Student: The target is an Hpt domain-containing protein from Fusobacterium: MELKDLKNVIDIDIDGSLARFGNMESFYIKFLKKFIDDKSFINLKEALENNNIDKIGEEAHTLKGVAGNLGLNKVYQYSVELMRLAKENNLAEIKEIVEKLEEEIEKVISALKNL

The starting design is a 94-residue minibinder: SEEEEEEEEEEVEELVDEIRDLFDEIDDLFEKIPSEEVKNLRRFARILKVQFKDDREQGDVNQLAFAKAVVDELREELIEILMYGSSDDDDEDN

Here is the predicted structure of the unmutated complex.
């Protein structure tokens, strides 16, 4: 799978992200693949199991930053929503968004492993 | 919340200092390598410096940490280029 083919399987802003990487495709691919090992979502799920809403917000903030830099649009959007819901202490909606985020992250990681 | 903001501001300043040090090292590395061999990397470094200015003004810890990682990767790439250029010195084979 080539870099350009990722947009066929996930919601990713390749052109904007390449521009942030000076059009250095090898650097962008290297940092995209680092996302496979990112621990923010695993930590976020653990925080949810412990009803630790402050920690959910912290991990969502980290995940938002990584997703924004890599152009992972849905991961970014769900992370922003989780930060808002964490400030509102809205655990029920947090659970709903985490389910959607997990589905998207699974797609992203699968696509990145084939890159 | 006020104590959390002070801790984040200290982390921002630390990251800013670290990134500045990395750029200084990168500038020194560029001086040791013929400019035509690394023309694209020089352009990339200039782009990263502009992005760093924006990241510093925003003060976001996650953006600065990401910037540091990318700048450090550029530094490592330049070191590898320099080492291959130095591999013909007698030092590595001895």
């Amino acid at each position: 799978m080539e870099l350009k083919d990722l947009k066929n399987v996930i919601d990713i802003d390749i052109d904007g992200s390449l521009a942030r990487f000076g059009n250095m495709e090898s650097f962008y691919i290297k940092f995209l693949k680092k996302f496979i090992d990112d621990k923010s979502f695993i930590n976020l799920k653990e925080a949810l199991e412990n009803n630790n809403i402050d920690k959910i917000g912290e991990e969502a903030h980290t995940l938002k930053g990584v997703a924004g830099n890599l152009g992972l649009n849905k991961v970014y959007q769900y992370s922003v929503e989780l930060m808002r819901l964490a400030k509102e202490n809205n655990l029920a909606e947090i659970k709903e968004i985490v389910e959607k985020l997990e589905e998207e992250i699974e797609k992203v990681i699968s696509a990145l492993k084939n890159l | 919340s006020e104590e959390e903001e002070e801790e984040e501001e200290e982390e921002v300043e630390e990251l800013v200092d670290e990134i500045r040090d990395l750029f200084d090292e990168i500038d020194d590395l560029f001086e040791k390598i013929p400019s035509e061999e690394v023309k694209n990397l020089r352009r990339f470094a200039r782009i990263l410096k502009v992005q760093f200015k924006d990241d510093r003004e925003q003060g976001d810890v996650n953006q600065l940490a990401f910037a540091k990682a990318v700048v450090d990767e550029l530094r490592e790439e330049l070191i590898e280029i320099l080492m291959y250029g130095s591999s013909d010195d007698d030092d590595e084979d001895n």

Where do they meet?

Tutor: All structures and binding changes here are computed, with none measured. The target offers a largely helical surface with a hydrophobic patch of Phe21, Phe27 and Phe31. Around it lie Arg20, Lys30, His61, Asn69 and the loop residues Gly22 and Met24. The binder covers this site with its second and third helices.

Student: Suppose Gln63Phe + Val70Tyr were introduced into the binder. What would happen?

Tutor: Binding would probably weaken greatly, and no reliable complex is predicted. In the starting binder's third helix, Gln63 hydrogen-bonds to target Asn69, and Val70 rests against target Phe21 and Phe31. Phenylalanine cannot make that bond, and tyrosine may be too bulky for valine's space.

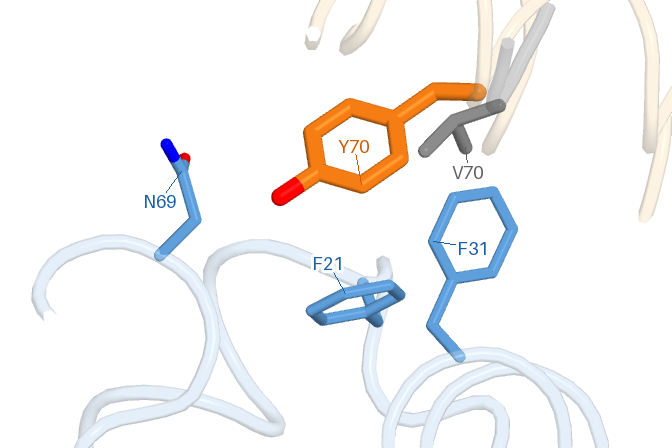
Val70Tyr near target Phe21, Phe31 and Asn69, with the old side chain gray, the new one orange and target residues blue. Only one of the repeated predictions is pictured each time, with dashes for its possible hydrogen bonds; the text follows the consensus of the predictions, so the two can differ.

Student: What is the expected effect of Gln51Ala + Glu73Met?

Tutor: It is expected to diminish binding sharply. Gln51, in the binder's second helix, lies against target Arg20 and hydrogen-bonds to its backbone; alanine does neither. Met73, in the third helix, keeps glutamate's packing against target Phe27, Lys30 and Phe31 but lacks the charge for its salt bridge to Lys30. Binder Asn62 also loses its bond to the backbone of target His61.

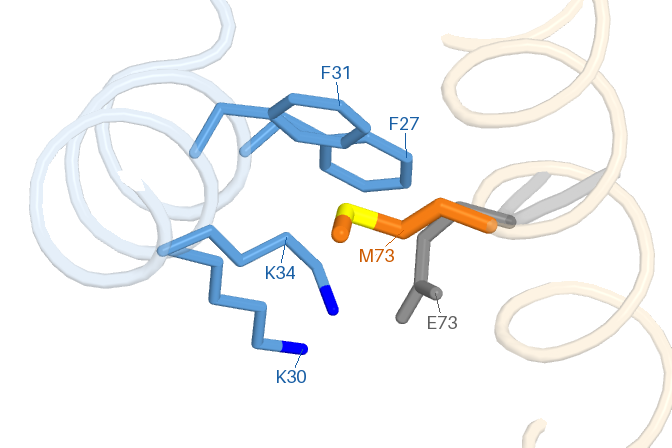
Glu73Met beside target Phe27, Lys30, Phe31 and Lys34.

Student: Does Asn40Phe + Leu74Phe improve complementarity?

Tutor: No, predicted binding worsens greatly, with no dependable placement on the target. Binder Asn40 only grazes target Met24, while Leu74 leans on target Phe27. A rigid ring may fit poorly at either position.

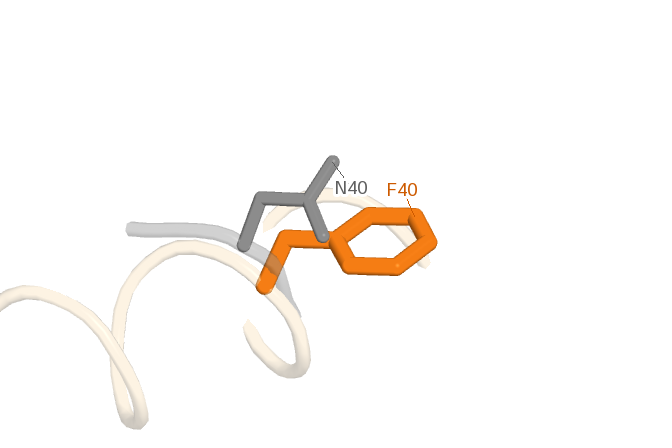
Asn40Phe laid onto the earlier pose, with no target residue close enough to draw.

Student: Is Phe44Asp + Ile47Leu + Glu73Asn deleterious to binding?

Tutor: Yes, severely in the prediction, which finds no convincing complex. In the binder's second helix, Phe44 spans target Phe21, Gly22, Met24 and Phe27, and Ile47 covers Gly22. Aspartate would put a charge on that greasy surface, a likely penalty, while Asn73 gives up the charge pairing with target Lys30.

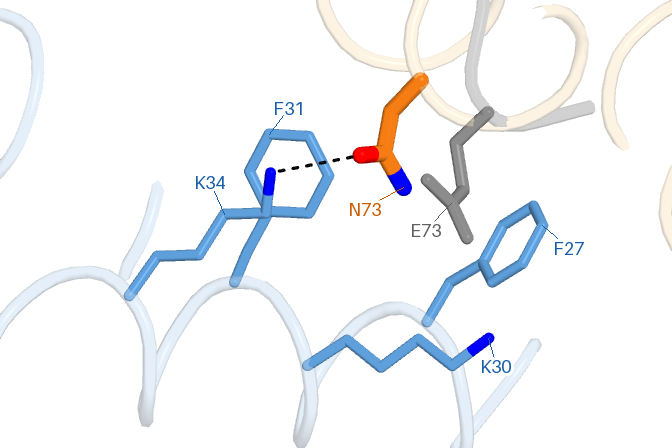
Glu73Asn near target Phe27, Lys30, Phe31 and Lys34.

Student: After Gln51Val + Gln63Ser, does binding go down?

Tutor: Yes, predicted binding falls steeply, and the binder's placement becomes uncertain. Valine's side chain cannot hydrogen-bond to target Arg20, and serine may be too short to reach target Asn69, so both polar anchors could be lost.

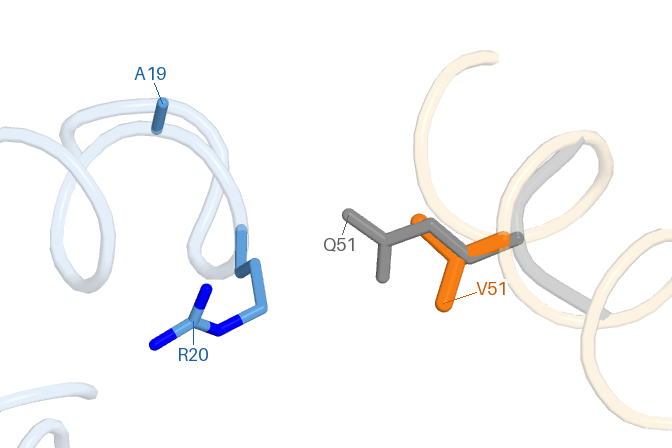
Gln51Val laid onto the earlier pose, near target Ala19 and Arg20.

Student: What if the binder carried Arg43Gln + Phe66His + Leu74Met?

Tutor: Probably little would change, so the starting design stays. Binder Arg43 only brushes target Gly22, and glutamine makes no lasting contact. His66, in the third helix, retains phenylalanine's contacts with target Phe21 and Asn69 but loses Phe31, while Met74 still meets target Phe27. Binder Leu41 gains target Met24, and Val70 loses target Phe21. A flat ring at 66 and a flexible hydrophobic chain at 74 seem to be adequate substitutes.

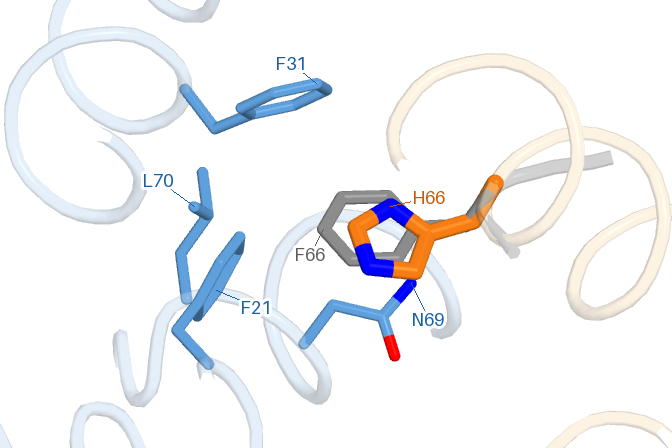
Phe66His among target Phe21, Phe31, Asn69 and Leu70.

Student: What should I expect from Phe44Val + Gln51Glu + Val70Ser?

Tutor: Much weaker predicted binding, without a credible complex. Valine and serine offer the target's phenylalanines less hydrophobic surface than binder Phe44 and Val70 do. Glutamate also lacks the amide hydrogens that Gln51 may donate to the backbone of target Arg20.

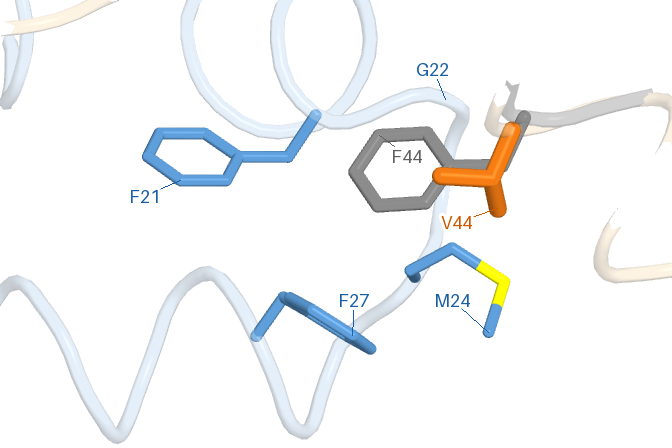
Phe44Val laid onto the earlier pose, by target Phe21, Gly22, Met24 and Phe27.

Student: Does Glu14Arg + Gln63Asn + Glu92Tyr give a better fit?

Tutor: Yes, predicted binding improves, and this becomes the best design so far, carrying all three mutations forward. Binder Asn63 keeps the hydrogen bond to target Asn69 with a shorter amide. Positions 14, in the first helix, and 92, in a loop, make no sustained target contact before or after. The contacts do not explain the gain.

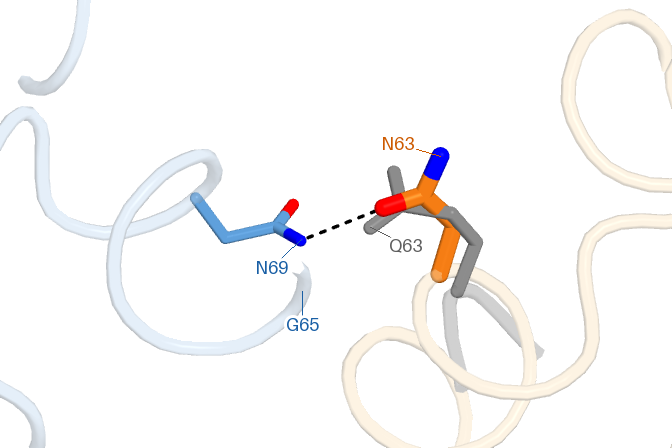
Gln63Asn beside target Gly65 and Asn69.

Student: Is Leu41Gln + Val61Phe + Phe66Val harmful?

Tutor: Yes, it is predicted to be very harmful, leaving no trustworthy pose. Binder Leu41 touches target Phe27, and Phe66 now sits among target Phe21, Phe31, Asn69 and Leu70. Polar glutamine and small valine probably cover these poorly. Phe61 also adds bulk where valine just skims target His61.

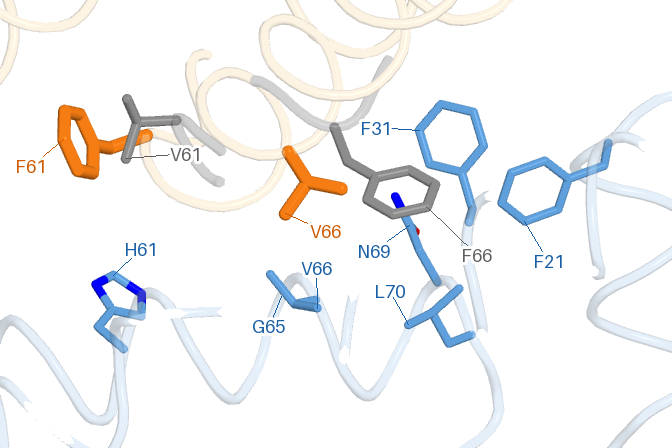
Phe66Val and Val61Phe near target Phe21, Phe31, His61, Asn69 and Leu70.

Student: Does binding drop after Ile47Val + Asn62Val?

Tutor: No, it is predicted to rise, and both mutations join the best design so far. Binder Val47 still covers target Gly22. In the third helix, Val62 trades asparagine's hydrogen bonds with target His61 for packing across His61, Thr62 and Gly65, while binder Asp60, in a loop, picks up a hydrogen bond to His61. Broader packing with a polar link preserved may explain the gain, though neither mutation is tested alone.

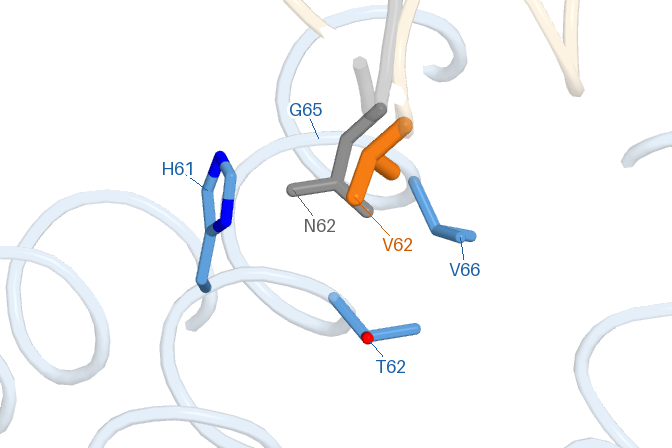
Asn62Val against target His61, Thr62, Gly65 and Val66.

Student: Suppose we introduced Glu2Leu + Glu10Ile + Glu31Ala. What would follow?

Tutor: Probably little change in binding, and they are not kept. All three lie in the binder's first helix and have no persistent target contact in either form, which likely explains why removing their charges matters so little.

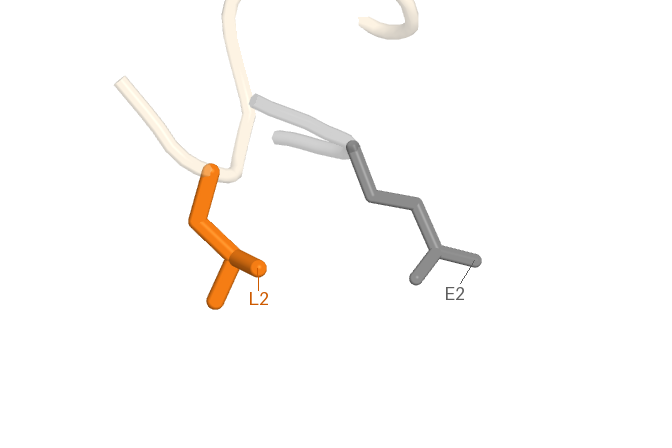
Glu2Leu with the old binder laid onto the new pose, and no target residue near enough to draw.

Student: What effect is expected from Arg43Ile + Val47Lys + Ala69Trp?

Tutor: It is expected to reduce binding greatly. Binder Ile43 makes no stable contact, and Lys47 hardly reaches target Gly22, which valine covers. Trp69, in the third helix, keeps alanine's contact with target Phe31 and adds Lys34, which also forms a salt bridge with binder Glu73. But binder Gln51 leaves target Arg20, and Phe66 leaves target Phe31. The larger side chains may shift the binder off its existing anchors.

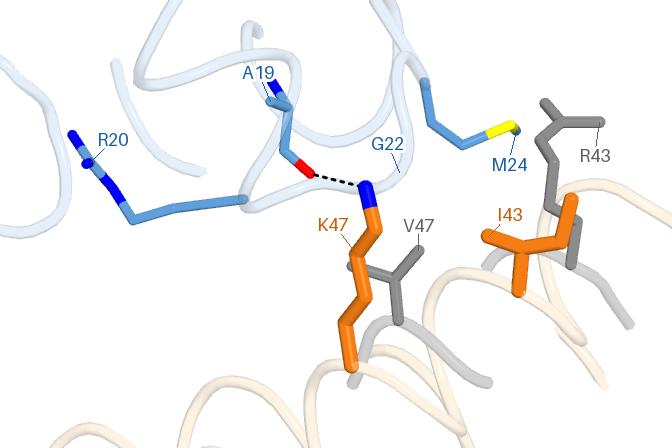
Val47Lys and Arg43Ile near target Ala19, Arg20, Gly22 and Met24.

Student: Does Leu48Gln + Phe66Val make the surfaces more complementary?

Tutor: No, predicted binding is far worse, with no well-defined complex. Binder Leu48 has only marginal contact with target Arg20, though a polar replacement could disturb the binder's own packing. Val66 again removes a ring from the hydrophobic patch, a ring that the tolerated histidine preserves.

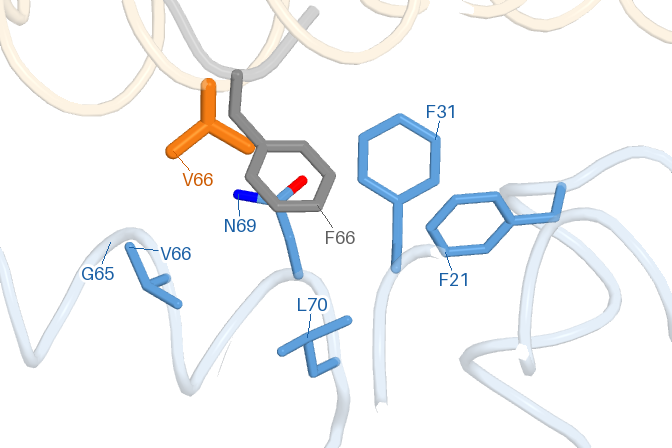
Phe66Val near target Phe21, Phe31, Asn69 and Leu70.

Student: Is Glu37Arg + Asn40Met detrimental?

Tutor: No, it is predicted to be about neutral, and neither is kept. Position 37, in the binder's second helix, stays out of regular contact. Met40 settles against target Met24, which asparagine only grazes, but this peripheral contact appears to add little.

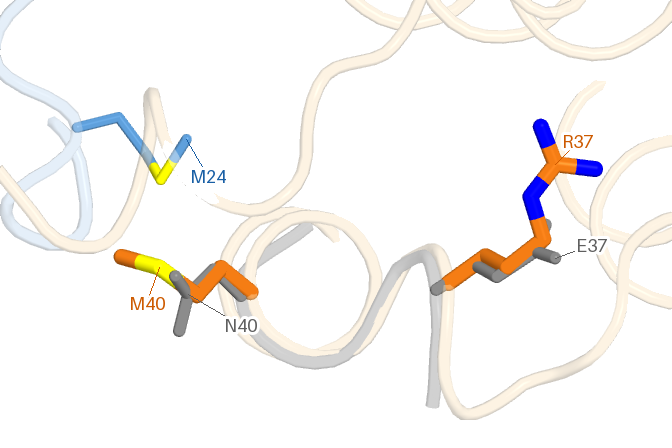
Asn40Met and Glu37Arg with target Met24.

Student: With Phe44Met + Asp60Ala, does binding decrease?

Tutor: Yes, by a wide predicted margin. Binder Met44 keeps target Gly22, Met24 and Phe27 but loses Phe21, and Ala60 cannot hydrogen-bond to target His61. Binder Leu48 gains target Phe21 and Gly22, yet Leu41 loses target Phe27, Val62 loses target Thr62, and Gln51 loses its bond to target Arg20. Hydrophobicity alone may be insufficient at 44.

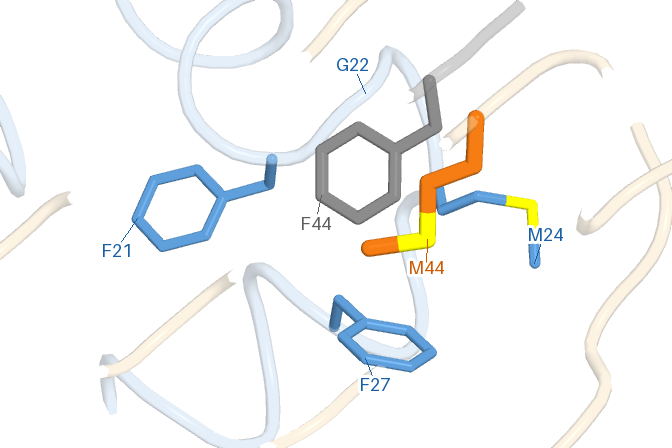
Phe44Met beside target Phe21, Gly22, Met24 and Phe27.

Student: What would happen with Arg43Gln + Asp60Glu + Glu73Asn?

Tutor: Binding would probably weaken a great deal. Binder Glu60 keeps aspartate's charge but loses target His61, suggesting that length matters. Asn73 keeps its packing, but an uncharged hydrogen bond replaces the salt bridge to target Lys30. Gln51's bond to target Arg20 also disappears. Gln43, again out of contact, is a less likely cause because it appears in an earlier neutral variant.

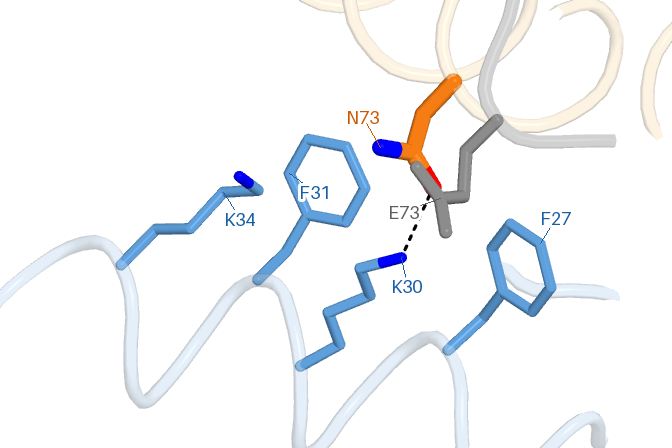
Glu73Asn with target Phe27, Lys30, Phe31 and Lys34.

Student: What is expected of Leu41Trp + Glu73Ile + Glu77Val?

Tutor: Greatly diminished binding is expected, with no secure pose. All three original binder residues touch target Phe27. Tryptophan may crowd it, isoleucine cannot pair with target Lys30, and valine shortens the third helix's reach at 77.

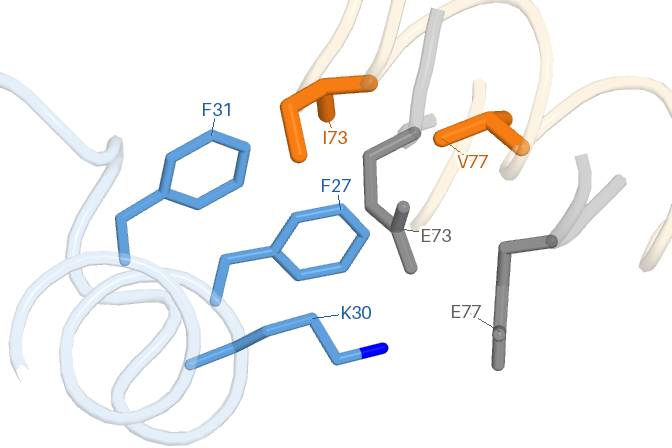
Glu73Ile and Glu77Val laid onto the earlier pose, near target Phe27, Lys30 and Phe31.

Student: Does Phe44Ile + Glu73Leu + Glu77Leu improve the fit?

Tutor: No, predicted binding worsens markedly, and no reliable arrangement emerges. Although these side chains are hydrophobic, the binder gives up Phe44's broad ring and Glu73's salt bridge. Shape and charge pairing plausibly matter more than added greasiness.

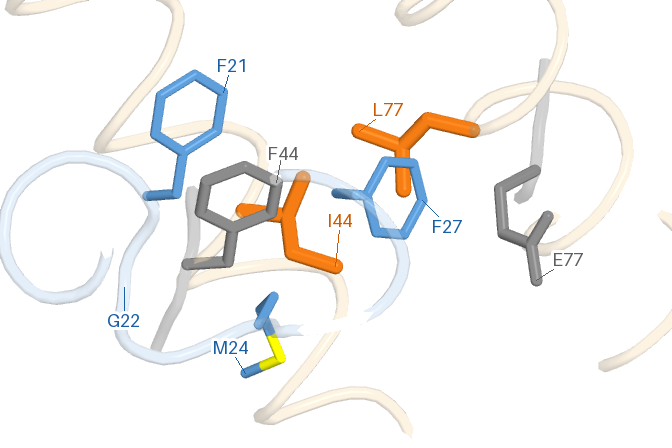
Phe44Ile and Glu77Leu near target Phe21, Gly22, Met24 and Phe27.

Student: Is Asp60Arg + Phe66Pro + Ala69Gly deleterious?

Tutor: Yes, strongly so in the prediction, which cannot place the binder with confidence. Arginine reverses the charge that faces target His61. Proline and glycine remove side chains that touch target Phe31, and both tend to destabilize helices.

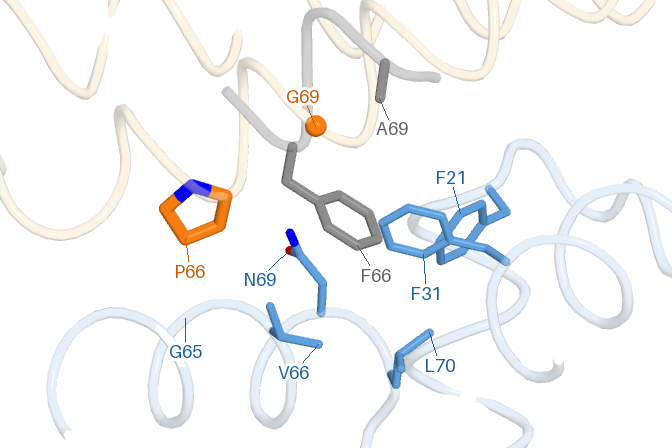
Phe66Pro and Ala69Gly near target Phe21, Phe31, Asn69 and Leu70.

Student: Which design is best overall?

Tutor: The one carrying Glu14Arg + Ile47Val + Asn62Val + Gln63Asn + Glu92Tyr. It is predicted to bind far better than the start, with a confidently modelled interface. Its sequence is: SEEEEEEEEEEVERLVDEIRDLFDEIDDLFEKIPSEEVKNLRRFARVLKVQFKDDREQGDVVNLAFAKAVVDELREELIEILMYGSSDDDDYDN

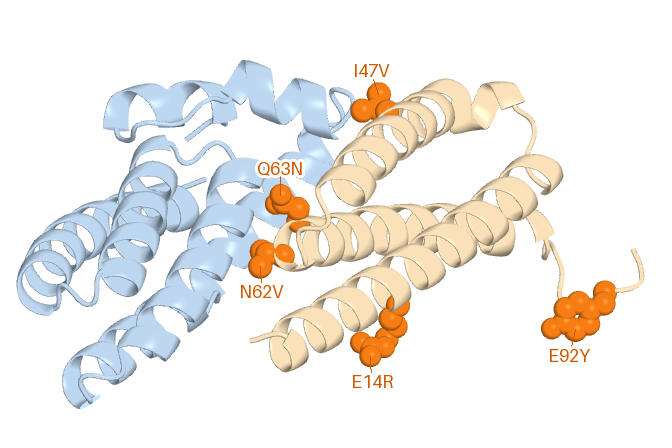
The final complex, with the target pale blue, the binder pale orange and side chains that differ from the start as orange spheres.

Student: What does this target want from a binder?

Tutor: Every variant combines mutations, so individual preferences are inferences. The predictions favor binder Phe44 and a ring at 66 against the target's phenylalanine patch. They favor compact hydrophobic residues at 47, 62, 69 and 70, with leucine at 41 and leucine or methionine at 74.

Around that core, they favor binder Gln51 for the backbone of target Arg20, Asp60 for target His61, an amide at 63 for target Asn69, and Glu73 for target Lys30, with Glu77 retained beside target Phe27.

They disfavor losing the rings at 44 and 66, adding bulky aromatics around them, stripping the polar anchors, or putting helix breakers in the third helix. Extra contacts at the rim bring no predicted benefit in these variants.